# Designing a minibinder against endoribonuclease YbeY

Target, YbeY from Chloroflexota: MMPMGDWTALEADIYVEIDSDKGTEPTRSWFEAIVHDVLEAEGVAPPYEVSVILTDQETVHAMNRQYRNVDAPTDVISFYTEEHGPDAEQFVLPGDGVRRLGDVVISFPQAIEQAHEQEHSVEKELSLLVIHGILHLLGYDHETPEDAPLMRGREAVLLEEFKGRHYS

Starting binder: PSKALLFLMIKLELQMAVRTGKADLKRIRQLLRMLKAKDPQGPQKVLTKYKFIIDQIPPDERKKVIDVINSV

The two are predicted to dock like this:
């Protein structure tokens, strides 16, 4: 097991893209650190690939409409890479040992609006959205009604652990 | 759209082609052209990165998708 804080040397490929023309925003390294900490807490060791993409609300709405049929307005969407099909059919995976988790897409303007409505910092809201999105990529919530409380409980634990490290 | 978003949108189009058996070639070509404008090697990266998805598209439709990727 590698030492803590040396995740880049083990091919932890966390790709962060901020596709927004808004002024101030948390840095790519801030998002990379949160993603790393969620995955470490969930027992996911490198090598892995995951993307976090911040964009505008119009893009999130368009992707939700085009590629999903469940959520209307939303602040975060997860698109996992189908490494194993449901049931008996499985995709042929590359034999390189890399976990390909998928993509988390966040509406930055919606995150700002939600932070104001909830009367907490933008960093706290973004932390929650990243936690939520990554837990979805790991398979939480969408399996049964019994799993929804487990996901929310896990979100709460991680959010509390991140207090003082990623947000105030 | 950012490069990361273009890769994701292309992945989603490929996944829909697997599920439905039919690729939206016009949309895939459009996304690939936008991607190539940001990354000249982007279309080839799509071919290698998402090969495991492309290989599951029905053969006749798969050939059309590969031809589009190679032609942009």
């Amino acid at each position: 097991m590698m030492p803590m804080g040396d995740w880049t040397a083990l091919e932890a490929d966390i790709y962060v893209e901020i596709d927004s023309d808004k002024g101030t925003e948390p840095t790519r390294s801030w998002f990379e650190a949160i993603v790393h900490d969620v995955l470490e807490a969930e027992g996911v060791a490198p090598p892995y690939e995951v993307s976090v993409i911040l964009t505008d609300q119009e893009t999130v709405h368009a992707m939700n409409r085009q590629y999903r049929n469940v959520d209307a307005p939303t602040d975060v969407i997860s698109f996992y890479t189908e490494e194993h099909g449901p049931d008996a059919e499985q995709f042929v995976l590359p034999g390189d040992g890399v976990r390909r988790l998928g993509d988390v897409v966040i509406s930055f303007p919606q995150a700002i609006e939600q932070a104001h409505e909830q009367e907490h910092s933008v960093e706290k809201e973004l932390s929650l959205l990243v936690i939520h999105g990554i837990l979805h990529l790991l398979g939480y919530d969408h399996e049964t009604p019994e799993d929804a409380p487990l996901m929310r409980g896990r979100e709460a634990v991680l959010l509390e652990e991140f207090k003082g490290r990623h947000y105030s | 759209p950012s490069k990361a978003l273009l890769f994701l949108m292309i992945k989603l189009e490929l996944q829909m082609a697997v599920r439905t058996g039919k690729a939206d070639l016009k949309r895939i070509r459009q996304l690939l052209r936008m991607l190539k404008a940001k990354d000249p090697q982007g279309p080839q990266k799509v071919l290698t990165k998402y090969k495991f998805i492309i290989d599951q598209i029905p053969p006749d439709e798969r050939k059309k998708v590969i031809d589009v990727i190679n032609s942009v």

All structures and outcomes here come from computer prediction, not laboratory measurement.

## Helix 1 and the N-terminal loop

The first variant gives the binder methionine in place of Leu5, phenylalanine in place of Leu12 and aspartate in place of Glu13, all in helix 1. Computed binding goes down sharply. Position 5 loses target Thr55, and although Phe12 reaches target Met63, the shorter Asp13 no longer hydrogen-bonds to target Tyr67. No single mutation can be blamed.

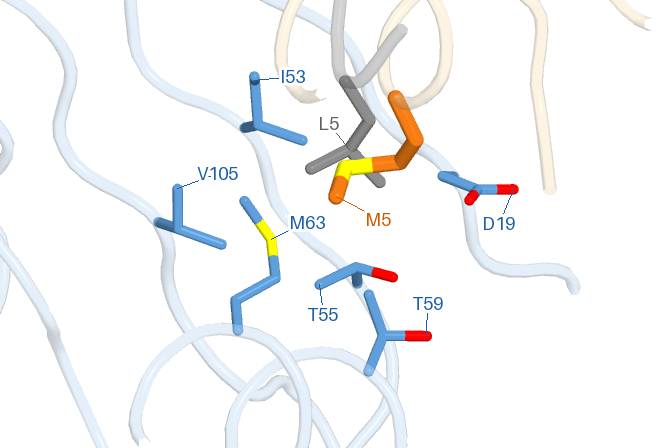
Methionine in place of Leu5 near target Ile53, Thr59 and Met63, with the old side chain gray, the new orange and target residues blue. Throughout, dashed lines are the polar contacts of just the one model drawn; some don't hold up in repeat predictions, and the text doesn't count them.

Asparagine in place of Ser2, in the binder's N-terminal loop, is expected to help. Serine only rests against target Asp19, whereas the longer amide hydrogen-bonds to it and also touches target Glu17, a plausible source of the gain. Binder Gln15 adds a hydrogen bond to the backbone of target Thr81. This variant becomes the incumbent, the design that later mutations build on.

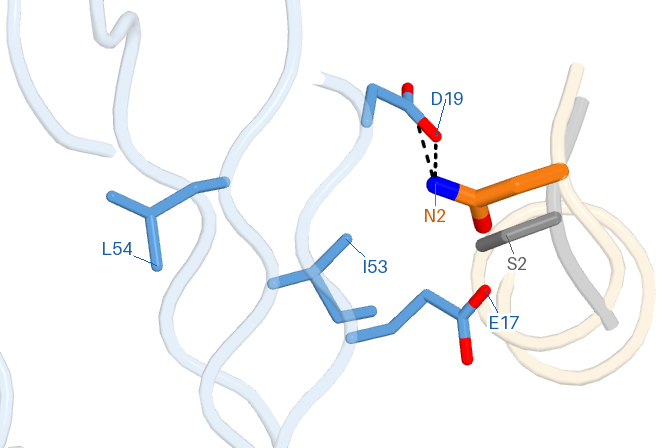
Asparagine in place of Ser2, beside target Glu17 and Asp19.

With phenylalanine in place of both Leu5 and Leu12, plus isoleucine in place of Arg27 in helix 2, the modelled interface deteriorates badly. No reliable binding position emerges. Both leucines had hydrophobic contacts and Arg27 hydrogen-bonded to target Tyr67, but which change matters is unresolved.

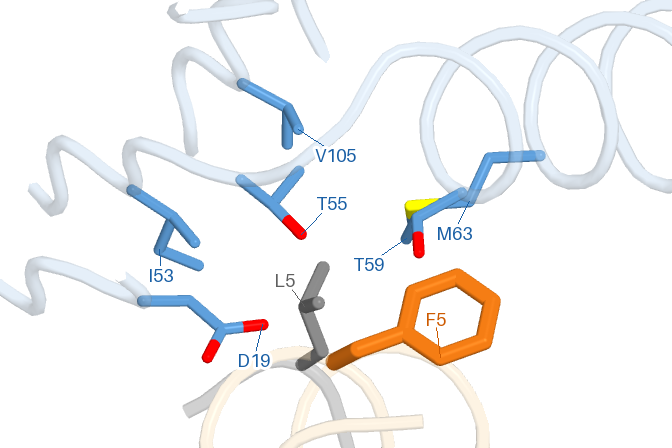
Phenylalanine in place of Leu5, with target Ile53, Thr55, Thr59 and Met63.

Tryptophan in place of Leu5, alone, is expected to hurt greatly. Leucine nestles among target Ile53, Thr55, Thr59 and Met63, where a strand meets a helix. Tryptophan keeps only the last two, suggesting that its ring is too large to seat there.

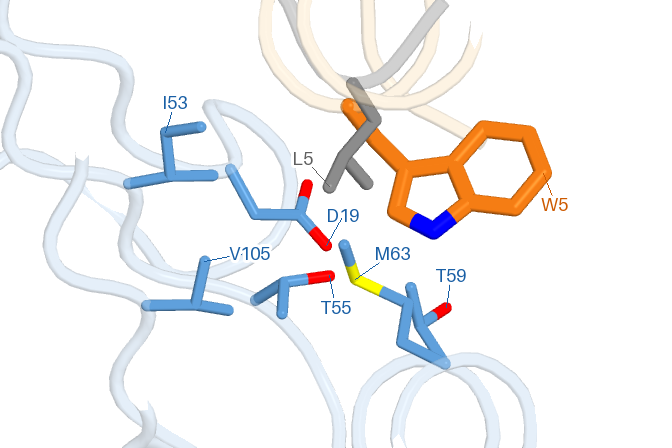
Tryptophan in place of Leu5, with target Ile53, Thr55, Thr59 and Met63.

Next come phenylalanine in place of Leu12, threonine in place of Arg27 and aspartate in place of Gln56 in helix 3. Computed binding plunges. Leu12 lay against target Tyr67 and Phe79, while Gln56 only grazed a target loop. The variant cannot be placed with confidence, so contacts offer no explanation.

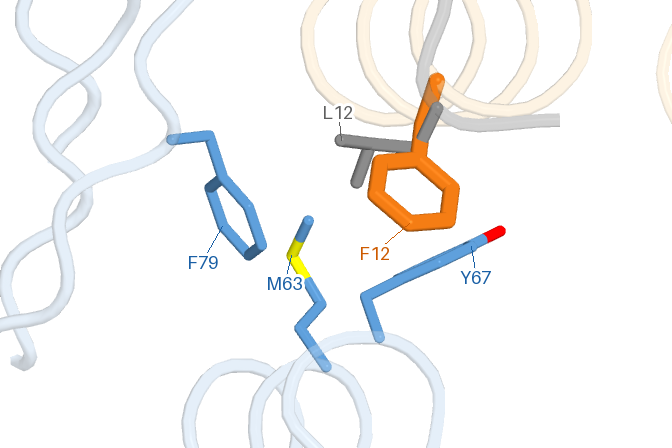
Phenylalanine in place of Leu12, with target Met63, Tyr67 and Phe79.

Tyrosine in place of Leu5 makes the modelled interface deteriorate severely. Like tryptophan, it loses target Ile53 and Thr55, and binder Gln15 and Arg27 lose hydrogen bonds too. A poor fit here seems to unsettle distant contacts.

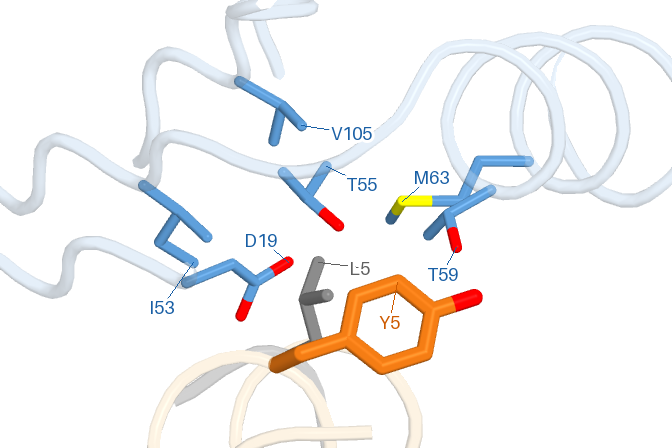
Tyrosine in place of Leu5, with target Ile53, Thr55, Thr59 and Met63.

## The middle of helix 1 and its partners

Combining phenylalanine in place of Leu8, threonine in place of Met9 and aspartate in place of Phe52 is expected to hurt badly. Phe8 adds target Ile53 and Val105, but binder Ala4 and Leu5 lose Ile53. Thr9 gives up target Met63. In helix 3, Asp52 retains none of the ring's packing against target Thr81, Glu82, Pro94 and Arg100.

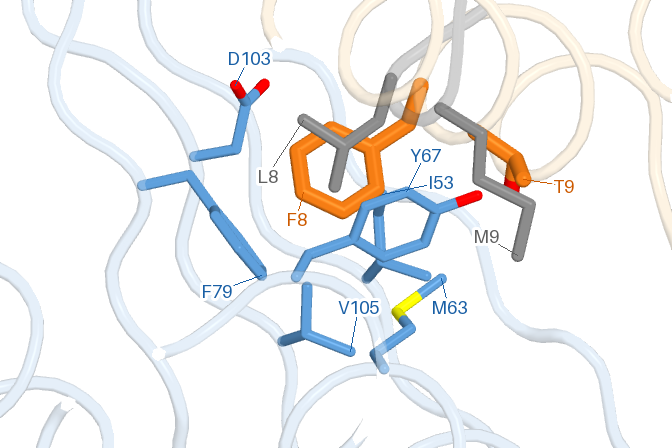
Phenylalanine in place of Leu8 and threonine in place of Met9, near target Ile53, Met63, Tyr67 and Phe79.

Serine in place of Ala4, arginine in place of Lys11 and aspartate in place of Phe52 together send computed binding far down. Ser4 gains hydrogen bonds to target Glu17. Arg11 keeps the salt bridge to target Asp103 but trades a hydrogen bond with target Thr81 for one with the Phe79 backbone. Asp52 only brushes the target, and that lost packing may outweigh the new bonds.

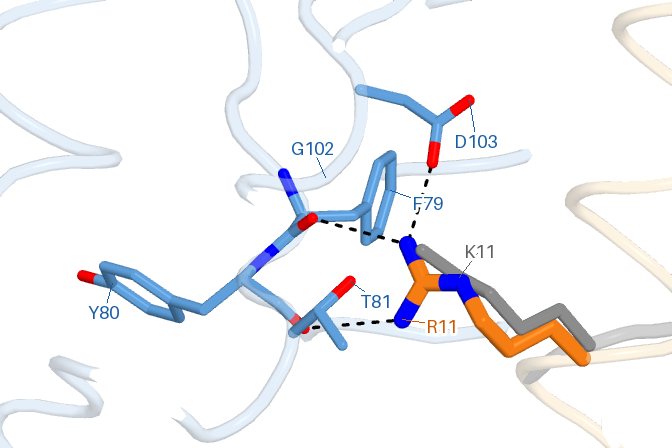
Arginine in place of Lys11, with target Phe79, Thr81 and Asp103.

With isoleucine in place of Leu8, computed binding is essentially unchanged. The side chain keeps target Asp103 and exchanges target Met63 and Phe79 for Ile53, apparently an even trade for a hydrophobic residue of the same size. The incumbent keeps leucine.

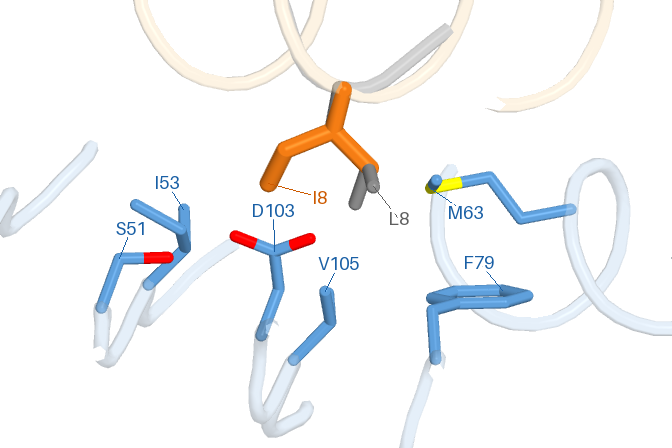
Isoleucine in place of Leu8, with target Ile53, Met63, Phe79 and Asp103.

The next variant has leucine in place of Lys11 and methionine in place of both Glu13 and Gln15. The modelled interface deteriorates markedly. Leu11 and Met15 touch target Phe79, but the salt bridge to target Asp103 disappears, along with these positions' hydrogen bonds to target Tyr67, Tyr80 and Thr81. The binder also shifts, suggesting that these polar contacts help position it.

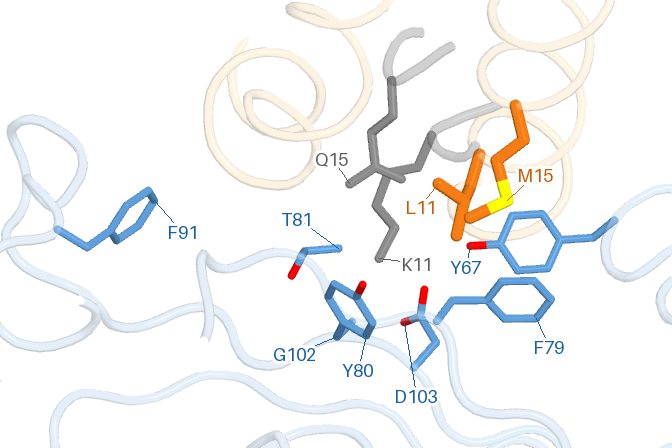
Leucine in place of Lys11 and methionine in place of Gln15, near target Phe79, Tyr80, Thr81 and Asp103.

Arginine in place of Leu5, phenylalanine in place of Leu8 and lysine in place of Arg27 are expected to hurt severely. The prediction settles on no dependable arrangement. A charge in Leu5's largely hydrophobic site could be costly, though that mutation is not isolated.

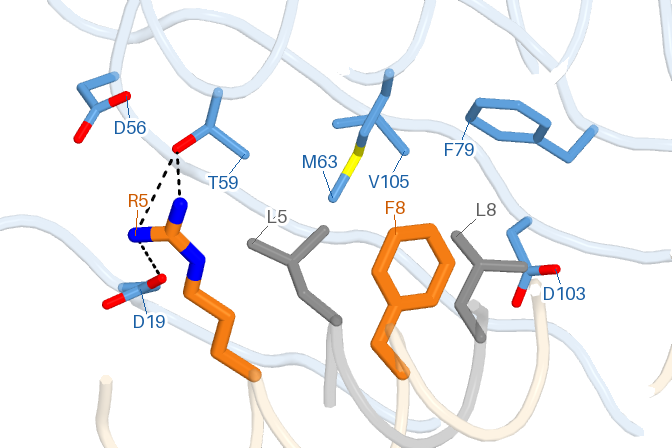
Arginine in place of Leu5 and phenylalanine in place of Leu8, with target Thr59, Met63 and Phe79.

For glutamine in place of Asn2, phenylalanine in place of Leu12 and leucine in place of Phe52, computed binding goes down steeply. Gln2 hydrogen-bonds to target Thr55 instead of Asp19, Phe12 loses target Phe79, and Leu52 merely skims target Pro94 and Gly95. Any of these could contribute.

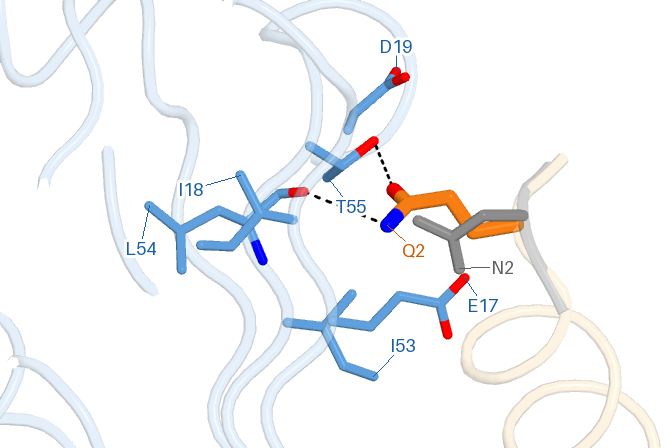
Glutamine in place of Asn2, with target Glu17, Asp19 and Thr55.

## Helix 3 and the hydrophobic face of helix 1

Glutamate in place of Phe52, alone, makes the modelled interface deteriorate drastically. No trustworthy placement remains. Losing the ring and bringing a negative charge near target Glu82 are both possible reasons.

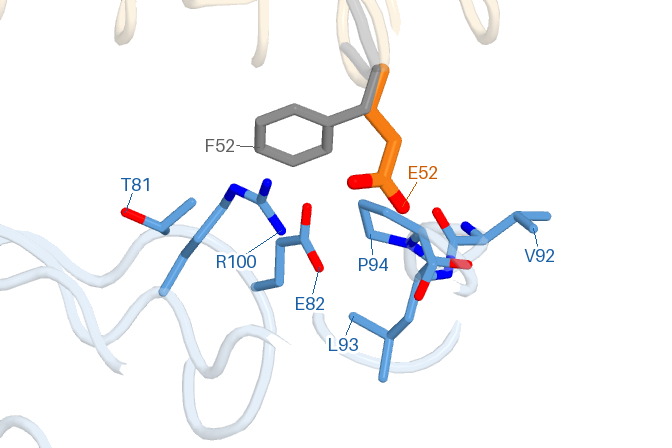
Glutamate in place of Phe52, overlaid on the incumbent's pose, with target Thr81, Glu82, Pro94 and Arg100.

On its own, phenylalanine in place of Leu5 is expected to hurt considerably. It keeps all of leucine's partners and adds target Val105, while binder Met9 loses target Met63. The contacts hardly explain so large a drop, though crowding would fit the tryptophan and tyrosine results.

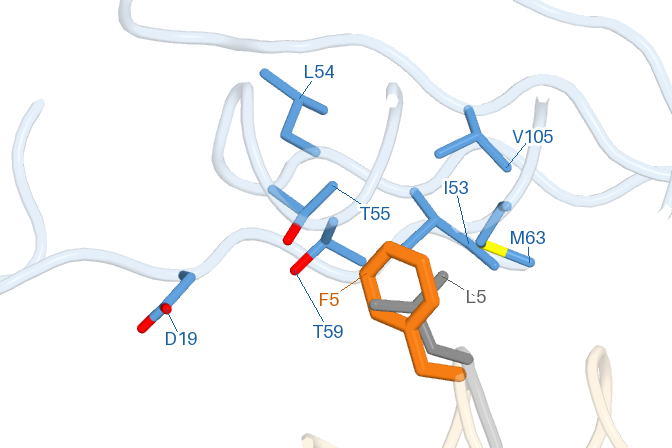
Phenylalanine in place of Leu5, with target Ile53, Met63 and Val105.

Computed binding falls heavily with glutamine in place of Phe52. Only the contact with target Pro94 survives, and binder Gln15 loses its hydrogen bonds to the target backbone. Since a neutral replacement also fares poorly, the missing ring probably matters more than charge.

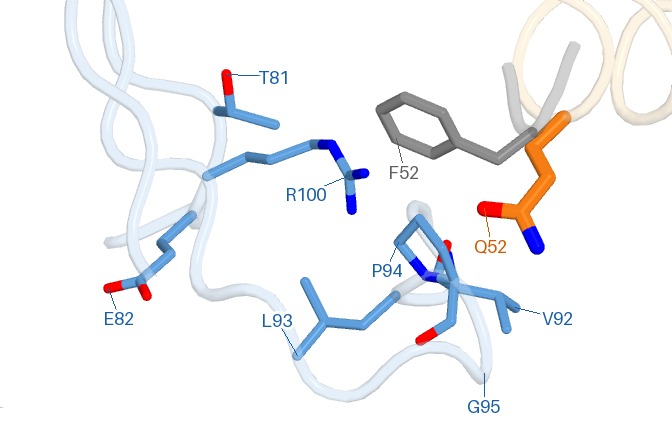
Glutamine in place of Phe52, with target Thr81, Pro94 and Arg100.

With just phenylalanine in place of Leu8, the modelled interface deteriorates substantially. The ring again reaches target Ile53 and Val105, while binder Ala4 and Leu5 lose Ile53 and binder Lys11 loses its hydrogen bond to target Thr81. Unlike isoleucine, it appears to wedge its neighbors away.

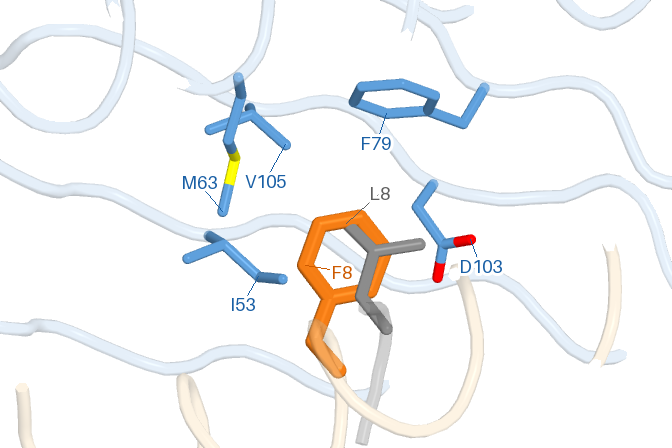
Phenylalanine in place of Leu8, with target Ile53, Phe79 and Val105.

## Position 56 and the edges of the interface

Glutamate in place of Gln30 in helix 2, with lysine in place of Gln41 and asparagine in place of Gln56 in helix 3, is expected to help. Positions 30 and 41 have no consistent target contact before or after. Where Gln56 barely reached, Asn56 lies against target Phe91 and Val92 and hydrogen-bonds to the Val92 backbone. Binder Phe52 gains target Phe91, although binder Arg27 loses its bond to target Tyr67. Asn56 is a plausible contributor but is not tested alone, and all three mutations enter the incumbent.

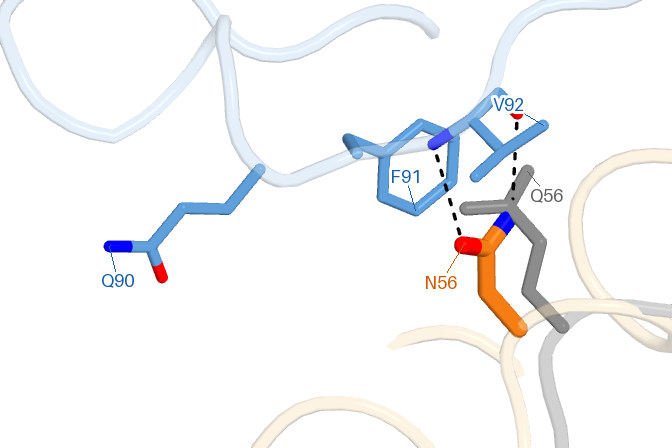
Asparagine in place of Gln56, with target Gln90, Phe91 and Val92.

With leucine in place of Lys3, aspartate in place of Ala4 and serine in place of Asn56, computed binding goes down a long way. Leu3 makes no lasting contact, and Ser56 keeps the backbone hydrogen bond but packs less. Asp4 sits close to the like-charged target Glu17, so repulsion is a reasonable suspect.

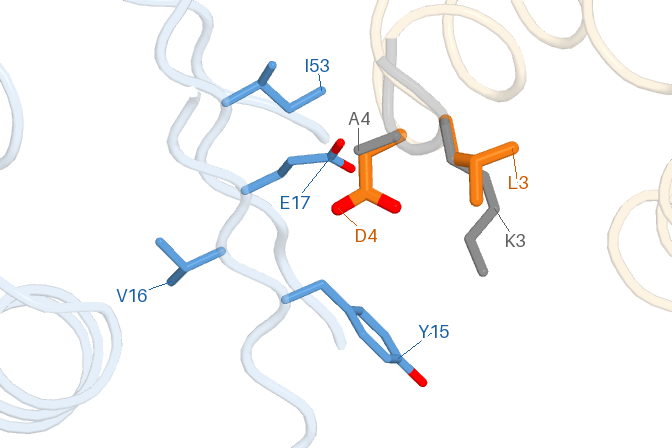
Aspartate in place of Ala4 and leucine in place of Lys3, near target Tyr15, Glu17 and Ile53.

## What the target asks of a binder

The best design carries Asn2, Glu30, Lys41 and Asn56, and is predicted to bind far better than the starting binder.

Final sequence: PNKALLFLMIKLELQMAVRTGKADLKRIRELLRMLKAKDPKGPQKVLTKYKFIIDNIPPDERKKVIDVINSV

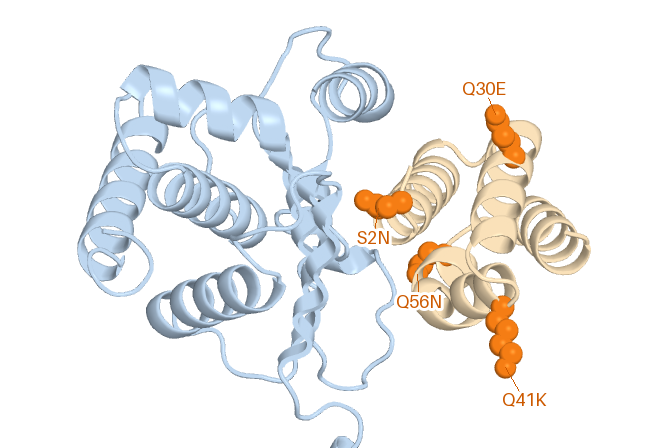
The final complex, with the target pale blue, the binder pale orange and side chains that differ from the start as orange spheres.

The predictions favor medium-sized aliphatic side chains on helix 1, facing target Ile53, Met63 and Phe79: leucine at 5, and leucine or isoleucine at 8. Aromatic rings at either position are expected to hurt, even when they add contacts. Binder Phe52 is the opposite case, where the ring against target Thr81, Pro94 and Arg100 outperforms both polar replacements tested alone.

Around this core, the models favor asparagine at 2, hydrogen-bonding to target Asp19. Evidence from combined mutations also supports keeping binder Leu12, Lys11 for target Asp103, Glu13 for target Tyr67, and Gln15 and Asn56 for target backbone hydrogen bonds. On that same weaker evidence, avoid an acid at position 4 and wholesale hydrophobic replacement of the polar contacts on helix 1.